The target is a TrmH family RNA methyltransferase from a Saprospiraceae bacterium: MHTEKGEKSESLKFRKKQPSELSRLTPDAFARSEKHPIVLCADNIRSGHNIGSLFRIADAFSLESVLLGPQCASPPHPEILKTSLGAHQHVPWIQTEKMSEALSQLKDRGYSLIGIEQTAESVALDHFIPQKDAKYAFVFGHEVYGISQEILNCMDTCLEIPQSGVKHSINVSVAAGIVVWHALFASR

The starting design is an 88-residue minibinder: MLSEEELEELRKKRKELVEKLKELLPDFKKIRFGPGGDDEDDIDNYPVGRVSKSINSVKDYLEAFFIWLDFRRVDYRINKEEEKRAKQ

This is the structural model for those sequences.
């Protein structure tokens, strides 16, 4: 690939894009754009870093919103402000006093409630086939204790990410990125 | 691509959602949301990212939040269709 100079003394195998070559929405354009009908739900995630990362994921993939349980870190928490890099200002979000009530409202609105948790009944993520017109609420739990049993009882299904390493779990924000990517691109 | 009937049904739905929001958030015109500015269009000034726990009516805010999300989706579809028709 040739540069704008029209001369090339070396072959560019992979040229980094300039900032002007990146497609980026303004906050106003993002607010008016169509969103994927995916809600990221946090059940008792205490780390502001993990919550801030959920906001970045919702922004990056144009997800509908972020739903926070009552014990979650929430904006304007300093760690969220740092890690979200402004995403919390234009990604819709709400903190509920009772997660089960909020999840019930999502279900009434046609969302499938999907817990991301290692349970006896969990389906492996690579066997989950996202449906083209489906609406998903993905629920993530506490960094140590996972999703509370009360909230697990509200789920339509649970997914687990297949792993073969020494550790039994991965960071919740990393799990969210993997699940969201799969939901958006696995059915293509 | 929308028929006249489909567009009119969307406009009716948008009106119903706005009326529900006004019932749930009686002071919504006093609440600034979104990127900021002086636009008094109620649609762009509804809660975005700053709706938080309220002592008075947390359940109403939760319901209003989801209705507002529905409103955004419907309003977007209407505006896209109207823009297409204005170019013809």
């Amino acid at each position: 690939m040739h540069t704008e100079k029209g001369e090339k003394s070396e072959s560019l195998k992979f040229r980094k894009k300039q900032p002007s070559e990146l497609s980026r929405l303004t906050p106003d354009a993002f607010a008016r754009s169509e969103k994927h009908p995916i809600v990221l739900c946090a059940d008792n995630i205490r780390s502001g870093h993990n919550i801030g990362s959920l906001f970045r994921i919702a922004d990056a993939f144009s997800l509908e919103s972020v739903l926070l349980g009552p014990q979650c870190a929430s904006p304007p928490h300093p760690e969220i402000l740092k890690t979200s890099l402004g995403a919390h200002q234009h990604v819709p979000w709400i903190q509920t006093e009772k997660m089960s009530e909020a999840l019930s409202q999502l279900k009434d609105r046609g969302y499938s409630l999907i817990g991301i948790e290692q349970t006896a009944e969990s389906v492996a993520l690579d066997h989950f086939i996202p449906q083209k017109d489906a609406k998903y609420a993905f629920v993530f739990g506490h960094e140590v204790y996972g999703i509370s049993q009360e909230i697990l009882n509200c789920m339509d299904t649970c997914l687990e990410i297949p792993q073969s390493g020494v550790k039994h779990s991965i960071n919740v924000s990393v799990a969210a990125g993997i699940v969201v990517w799969h939901a958006l691109f696995a059915s293509r | 691509m929308l028929s006249e009937e489909e567009l009119e049904e969307l406009r009716k739905k948008r009106k119903e959602l706005v009326e529900k929001l006004k019932e749930l958030l009686p002071d919504f015109k006093k609440i600034r949301f979104g990127p900021g500015g002086d636009d008094e269009d109620d649609i762009d000034n509804y809660p975005v990212g700053r709706v938080s726990k309220s002592i008075n009516s947390v359940k109403d805010y939760l319901e209003a939040f989801f209705i507002w999300l529905d409103f955004r989706r419907v309003d977007y579809r209407i505006n896209k269709e109207e823009e297409k028709r204005a170019k013809q």

The site spans the target's strand residues Ser65, Trp93 and Ile94 and neighbouring Pro92, flanked by the helix carrying Ala102, Gln105, Leu106 and Arg109 and by a polar stretch from Ala31 to Lys35. The binder lays its third helix across it, with Leu62, Phe65, Phe66 and Leu69 in the middle, while its Asp70 and Arg73 form salt bridges to target Arg109 and Glu64. Every structure and outcome here is computed, not measured. Each design mutates the template, the best sequence so far, initially the starting one.

In the Y61F, F66V, R73Q variant, predicted recognition of the target is far poorer than in the template, and no reliable pose emerges. Binder Tyr61 only grazes the target, but Phe66 covers target Gln105, Leu106 and Arg109, and Arg73 pairs with Glu64. Shrinking the ring and removing the charge could both contribute.

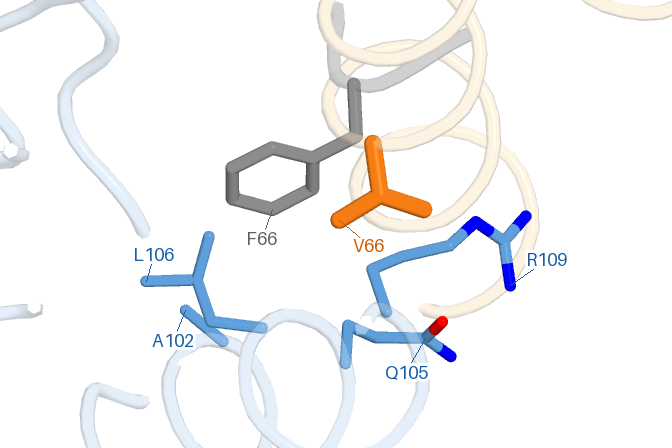
F66V beside target Ala102, Gln105, Leu106 and Arg109, with the old side chain gray, the new one orange and target residues blue. These views use one predicted model apiece and draw its polar contacts as dashes; some don't hold up in repeat predictions, and the text doesn't count them.

For V48F, F65Y and L69K, the model gives severely impaired binding and no trustworthy placement. In the template, binder Val48 makes no steady contact, Phe65 sits against target Ser65 and Pro92 to Ile94, and Leu69 against Glu64 and Pro92. Burying a lysine beside that proline may be costly, though the mutations cannot be separated.

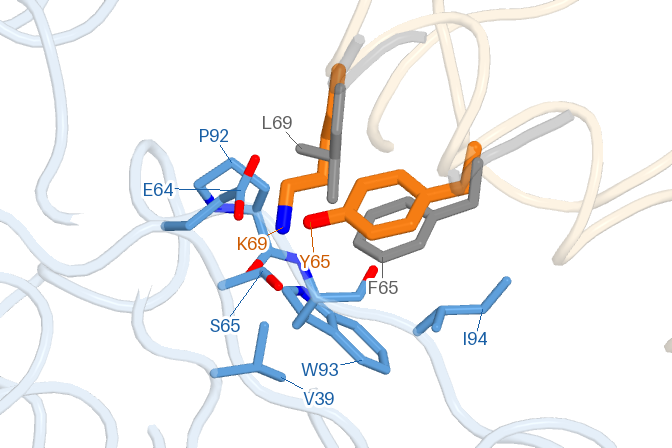
F65Y and L69K, laid onto the earlier pose, with target Glu64, Ser65, Pro92, Trp93 and Ile94.

The binder bearing P35A, F65R and I67V is expected to stick far worse than the template, and also lacks a dependable pose. Its Pro35 and Ile67 only brush target Asp28 and Arg109, so suspicion falls on arginine at 65, which puts a charge against a largely apolar patch.

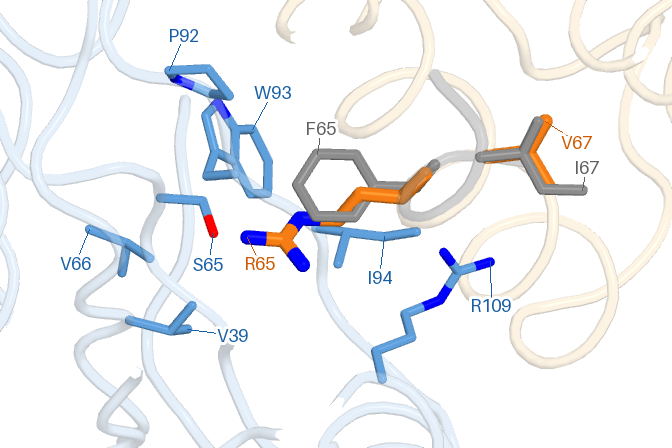
F65R and I67V, laid onto the earlier pose, with target Ser65, Pro92, Trp93, Ile94 and Arg109.

With R50G and F66V, predicted recognition is poorer and the placement uncertain. Binder Arg50 hardly reaches target Trp93, although glycine could loosen the second helix. Both F66V designs lose ground, suggesting that valine is too short to cover target Leu106 and its neighbours.

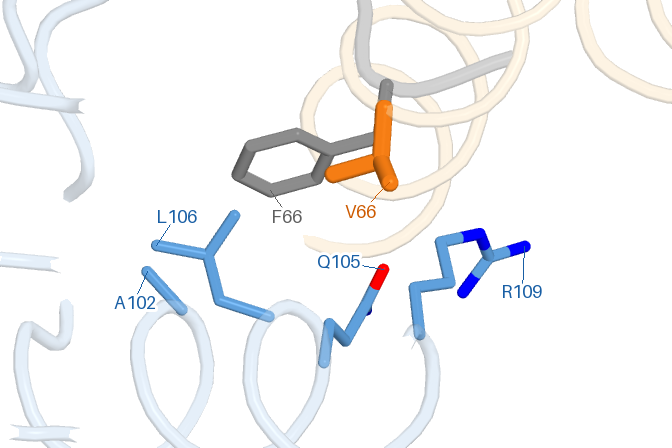
F66V with target Ala102, Gln105, Leu106 and Arg109.

The model returns improved binding for N45P, G49Q and V58P, which become the template. Binder Gly49 scarcely meets target Trp93, whereas glutamine lies against it, a plausible source of the gain. Position 45 stays clear of the target, and Pro58 touches target Glu97 more lightly than valine does. Binder Lys59 gains a salt bridge to Glu101, while Tyr76 leaves target Arg32.

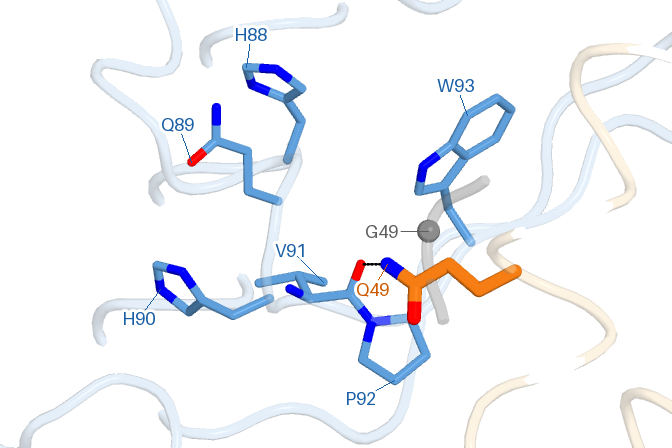
G49Q with target Gln89, His90, Pro92 and Trp93.

Carrying V48F and F65W, the binder is predicted to hold less well than the template. Position 48 still makes no steady contact. Tryptophan keeps target Pro92 to Ile94 but loses Ser65, and binder Leu62 and Leu69 slip off Gln105 and Pro92. The helix may sit differently in this combination.

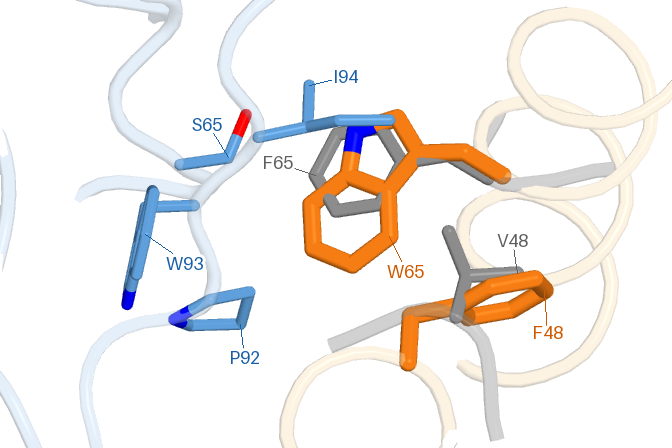
F65W and V48F with target Ser65, Pro92, Trp93 and Ile94.

In the L69H, R73K variant, computed recognition falls below the template's. Histidine retains target Glu64 but gives up the leucine's packing on Pro92. Lysine preserves the Glu64 salt bridge, trading a hydrogen bond to the target's Lys35 backbone for one to Tyr111. With the charge pair intact, weaker apolar packing is a reasonable explanation.

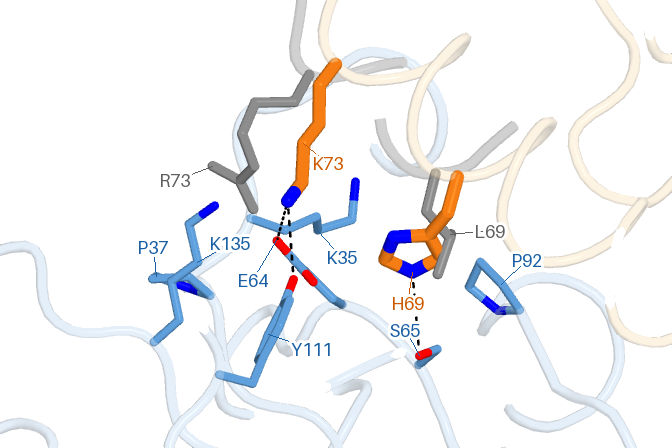
R73K and L69H with target Lys35, Glu64, Pro92, Tyr111 and Lys135.

Modelled binding for E63D, I67V and R73I is essentially unaltered, and the template stays. Isoleucine forfeits the salt bridge to target Glu64, while binder Asp63 gains a hydrogen bond to Gln105 and Val67 remains marginal. The bridge therefore looks dispensable, at least in this combination.

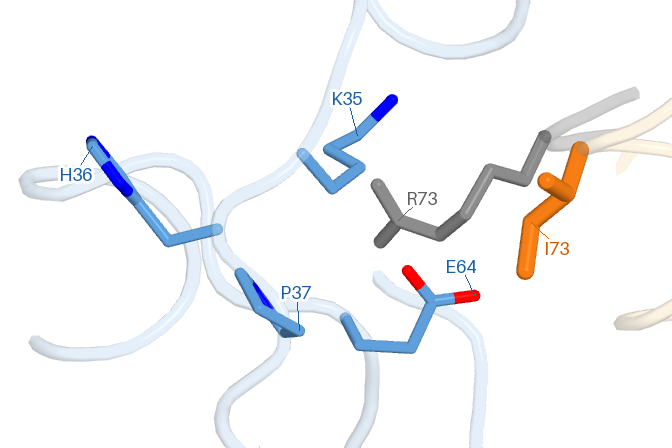
R73I with target Lys35, His36, Pro37 and Glu64.

The binder with E63Q and F65M is predicted to attach far more weakly, with no credible pose. Its Glu63 only skims target Gln105 and Arg109, so the likelier cause lies at 65. Methionine is hydrophobic, but lacks a flat, rigid face to set against target Pro92 and Trp93.

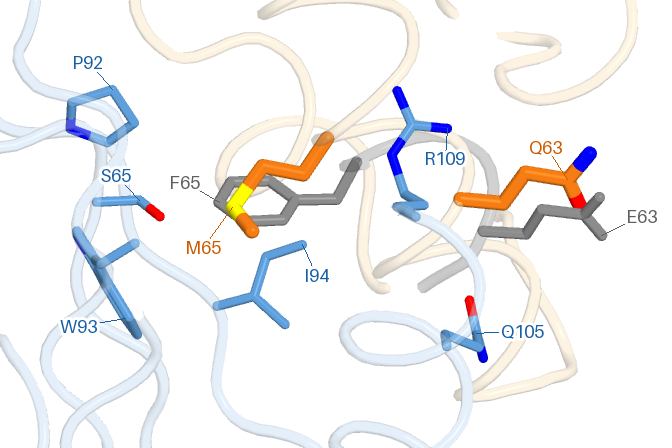
F65M and E63Q with target Pro92, Trp93, Ile94, Gln105 and Arg109.

For L62V, F66N and R72F, predicted recognition is far poorer, and the model cannot place the binder reliably. Two central side chains shrink together, presumably uncovering the target surface from Ile94 to Leu106. Phenylalanine also cannot reproduce binder Arg72's hydrogen bond to the target's Ala31 backbone.

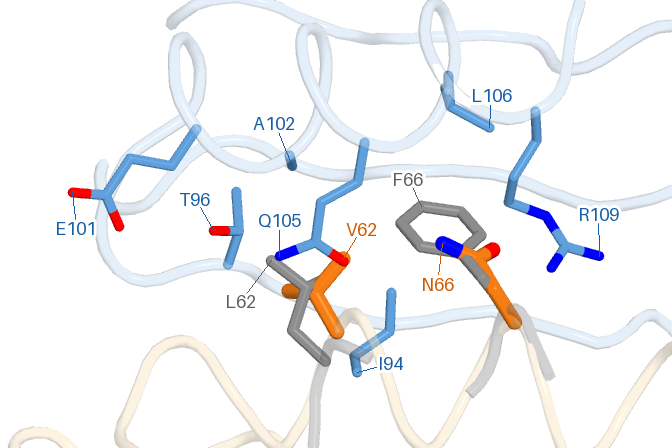
L62V and F66N with target Ile94, Ala102, Gln105, Leu106 and Arg109.

Y61K and Y76V yield improved binding in the model, and both pass into the template. Binder position 61 just brushes target Ile94 before and after. Valine keeps the tyrosine's contacts with target Ser33 and Glu34 and adds Arg32, while binder Lys80 gains a salt bridge to Glu34. The smaller residue may let this end of the helix settle closer.

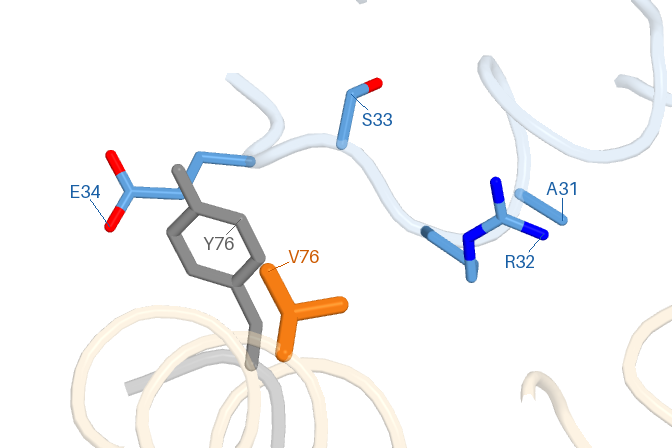
Y76V with target Ala31, Arg32, Ser33 and Glu34.

A binder bearing L62Y and V76I should stick worse than the template, by prediction. Isoleucine keeps all the valine's partners, which points toward position 62. Tyrosine hydrogen-bonds to target Thr96 and the Glu97 backbone but abandons the leucine's packing on Glu101, Ala102 and Gln105, apparently a poor exchange.

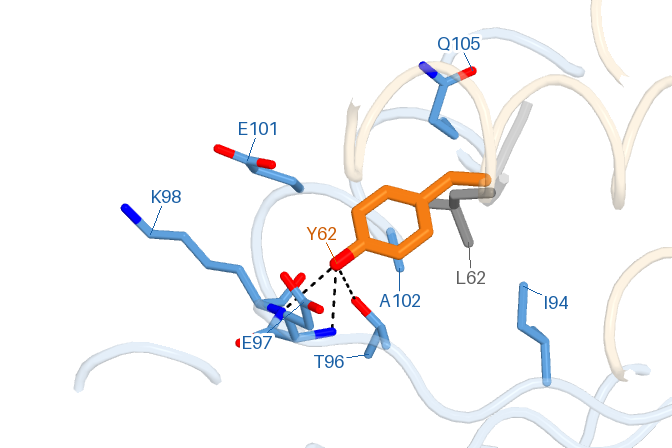
L62Y with target Ile94, Thr96, Glu97, Ala102 and Gln105.

In the F33Y, Y46L, F65Y variant, computed recognition about equals the template's, so none is kept. Binder position 33 stays off the interface, and Leu46 loses the tyrosine's contact with target His90. Tyr65 preserves the ring packing and hydrogen-bonds to target Ser65 and the Pro92 and Trp93 backbone. Tyrosine can evidently fit, so the earlier F65Y loss probably involved its companion mutations or the older template.

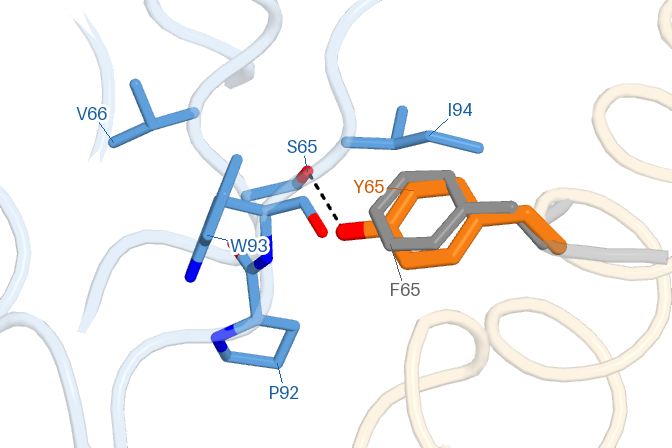
F65Y with target Ser65, Pro92, Trp93 and Ile94.

The model reports impaired binding for L62N and F65Q. Asparagine hydrogen-bonds to target Thr96 and Gln105 but leaves Ile94, and glutamine keeps only Ile94 of the phenylalanine's partners. Further hydrogen bonds appear nearby, yet they seem unable to replace buried hydrophobic surface.

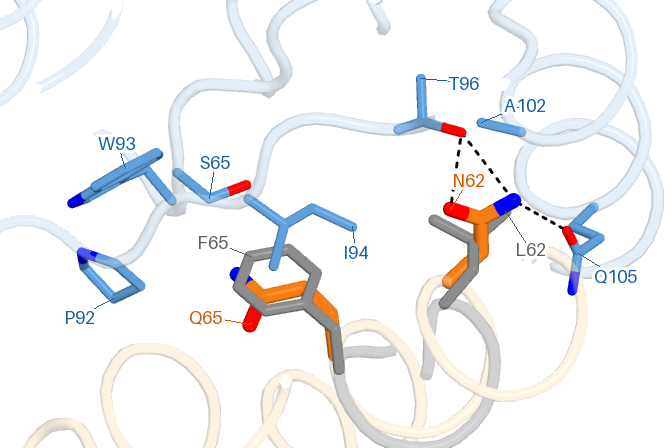
L62N and F65Q with target Pro92, Trp93, Ile94, Thr96 and Gln105.

With F66E and R73H, the binder is expected to hold far worse than the template. Glutamate forms a salt bridge to target Arg109 but vacates Gln105 and Leu106, while histidine exchanges the Glu64 salt bridge for a hydrogen bond. Since isoleucine was tolerated at 73, the missing ring at 66 is the stronger suspect.

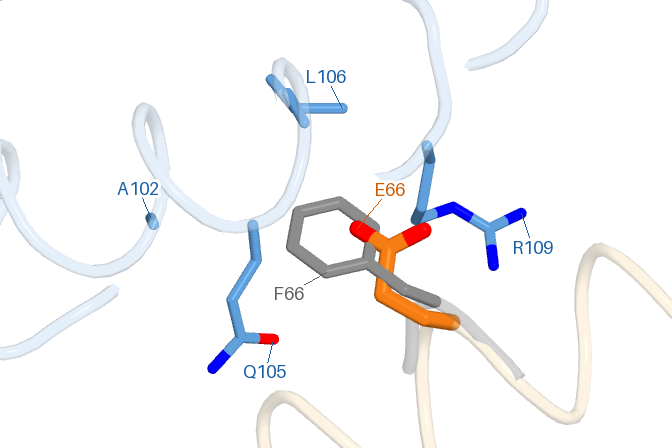
F66E with target Ala102, Gln105, Leu106 and Arg109.

For Y46K and V76A, predicted recognition is level with the template, which is retained. Lysine loses target His90 and only grazes Gln89. Alanine releases target Arg32 but still meets Ser33 and Glu34, so a methyl group appears sufficient here.

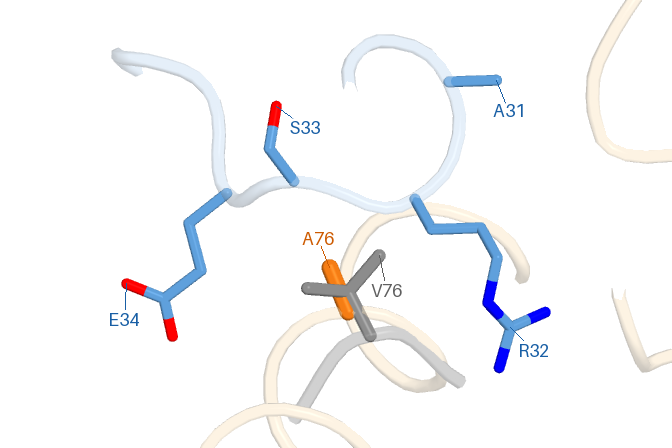
V76A with target Ala31, Arg32, Ser33 and Glu34.

V48F, V76A and N79Y give improved modelled binding and form the new template. Binder Asn79 has no steady partner, whereas tyrosine packs against target Arg32, which Ala76 releases. An aromatic face suits arginine's flat guanidinium group, and V76A brought no gain in the previous design, so Tyr79 is an attractive explanation. However, binder Phe48 now brushes target Trp93 and Ile94, Gln49 hydrogen-bonds to Trp93, and Ile43 reaches Arg32, so the credit may be shared.

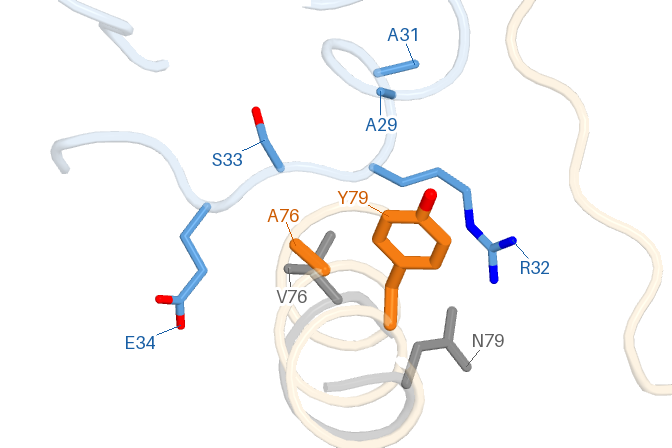
V76A and N79Y with target Ala31, Arg32, Ser33 and Glu34.

The binder bearing S54D, F65W and W68Y is predicted to stick about as well as the template, and is not adopted. Position 54 stays away from the target, and Tyr68 touches target Pro92 more lightly than tryptophan does. Trp65 now retains all the phenylalanine's partners, including target Ser65, so its fit seems to depend on the surrounding residues.

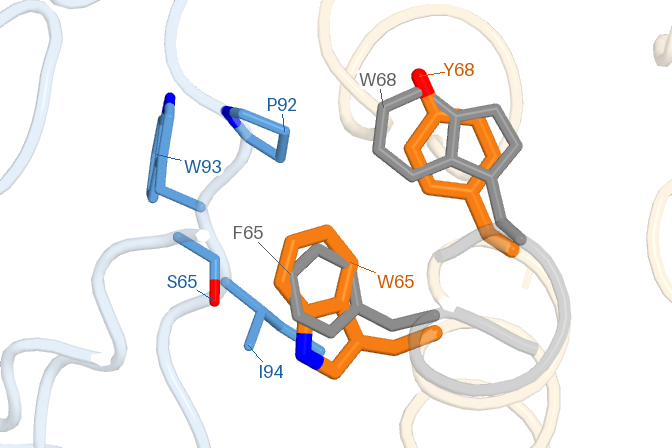
F65W and W68Y with target Ser65, Pro92, Trp93 and Ile94.

The best design overall carries N45P, V48F, G49Q, V58P, Y61K, Y76A and N79Y. It has a confidently modelled interface and far better predicted binding than the start: MLSEEELEELRKKRKELVEKLKELLPDFKKIRFGPGGDDEDDIDPYPFQRVSKSINSPKDKLEAFFIWLDFRRVDARIYKEEEKRAKQ

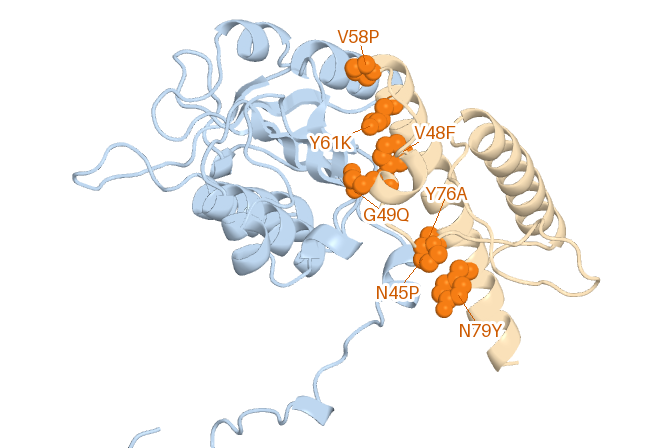
The final complex, with the target pale blue, the binder pale orange and side chains that differ from the start as orange spheres.

The predictions favor a hydrophobic centre on the binder's third helix: leucine at 62 against target Ile94 and Ala102, an aromatic ring at 65 over Pro92 to Ile94, phenylalanine at 66 on Gln105, Leu106 and Arg109, and leucine at 69 beside Pro92. Position 65 can take tyrosine or tryptophan in some settings, without evident gain. Around this centre they favor glutamine at 49 on target Trp93, a small residue at 76 against Ser33 and Glu34, and tyrosine at 79 on Arg32, although each arrived with other mutations. Salt bridges from binder Asp70, Arg73, Asp75 and Lys80 line the rim, where the one from 73 appears negotiable. What they disfavor is giving up central packing for smaller, flexible or polar side chains, even when these offer a new hydrogen bond or salt bridge.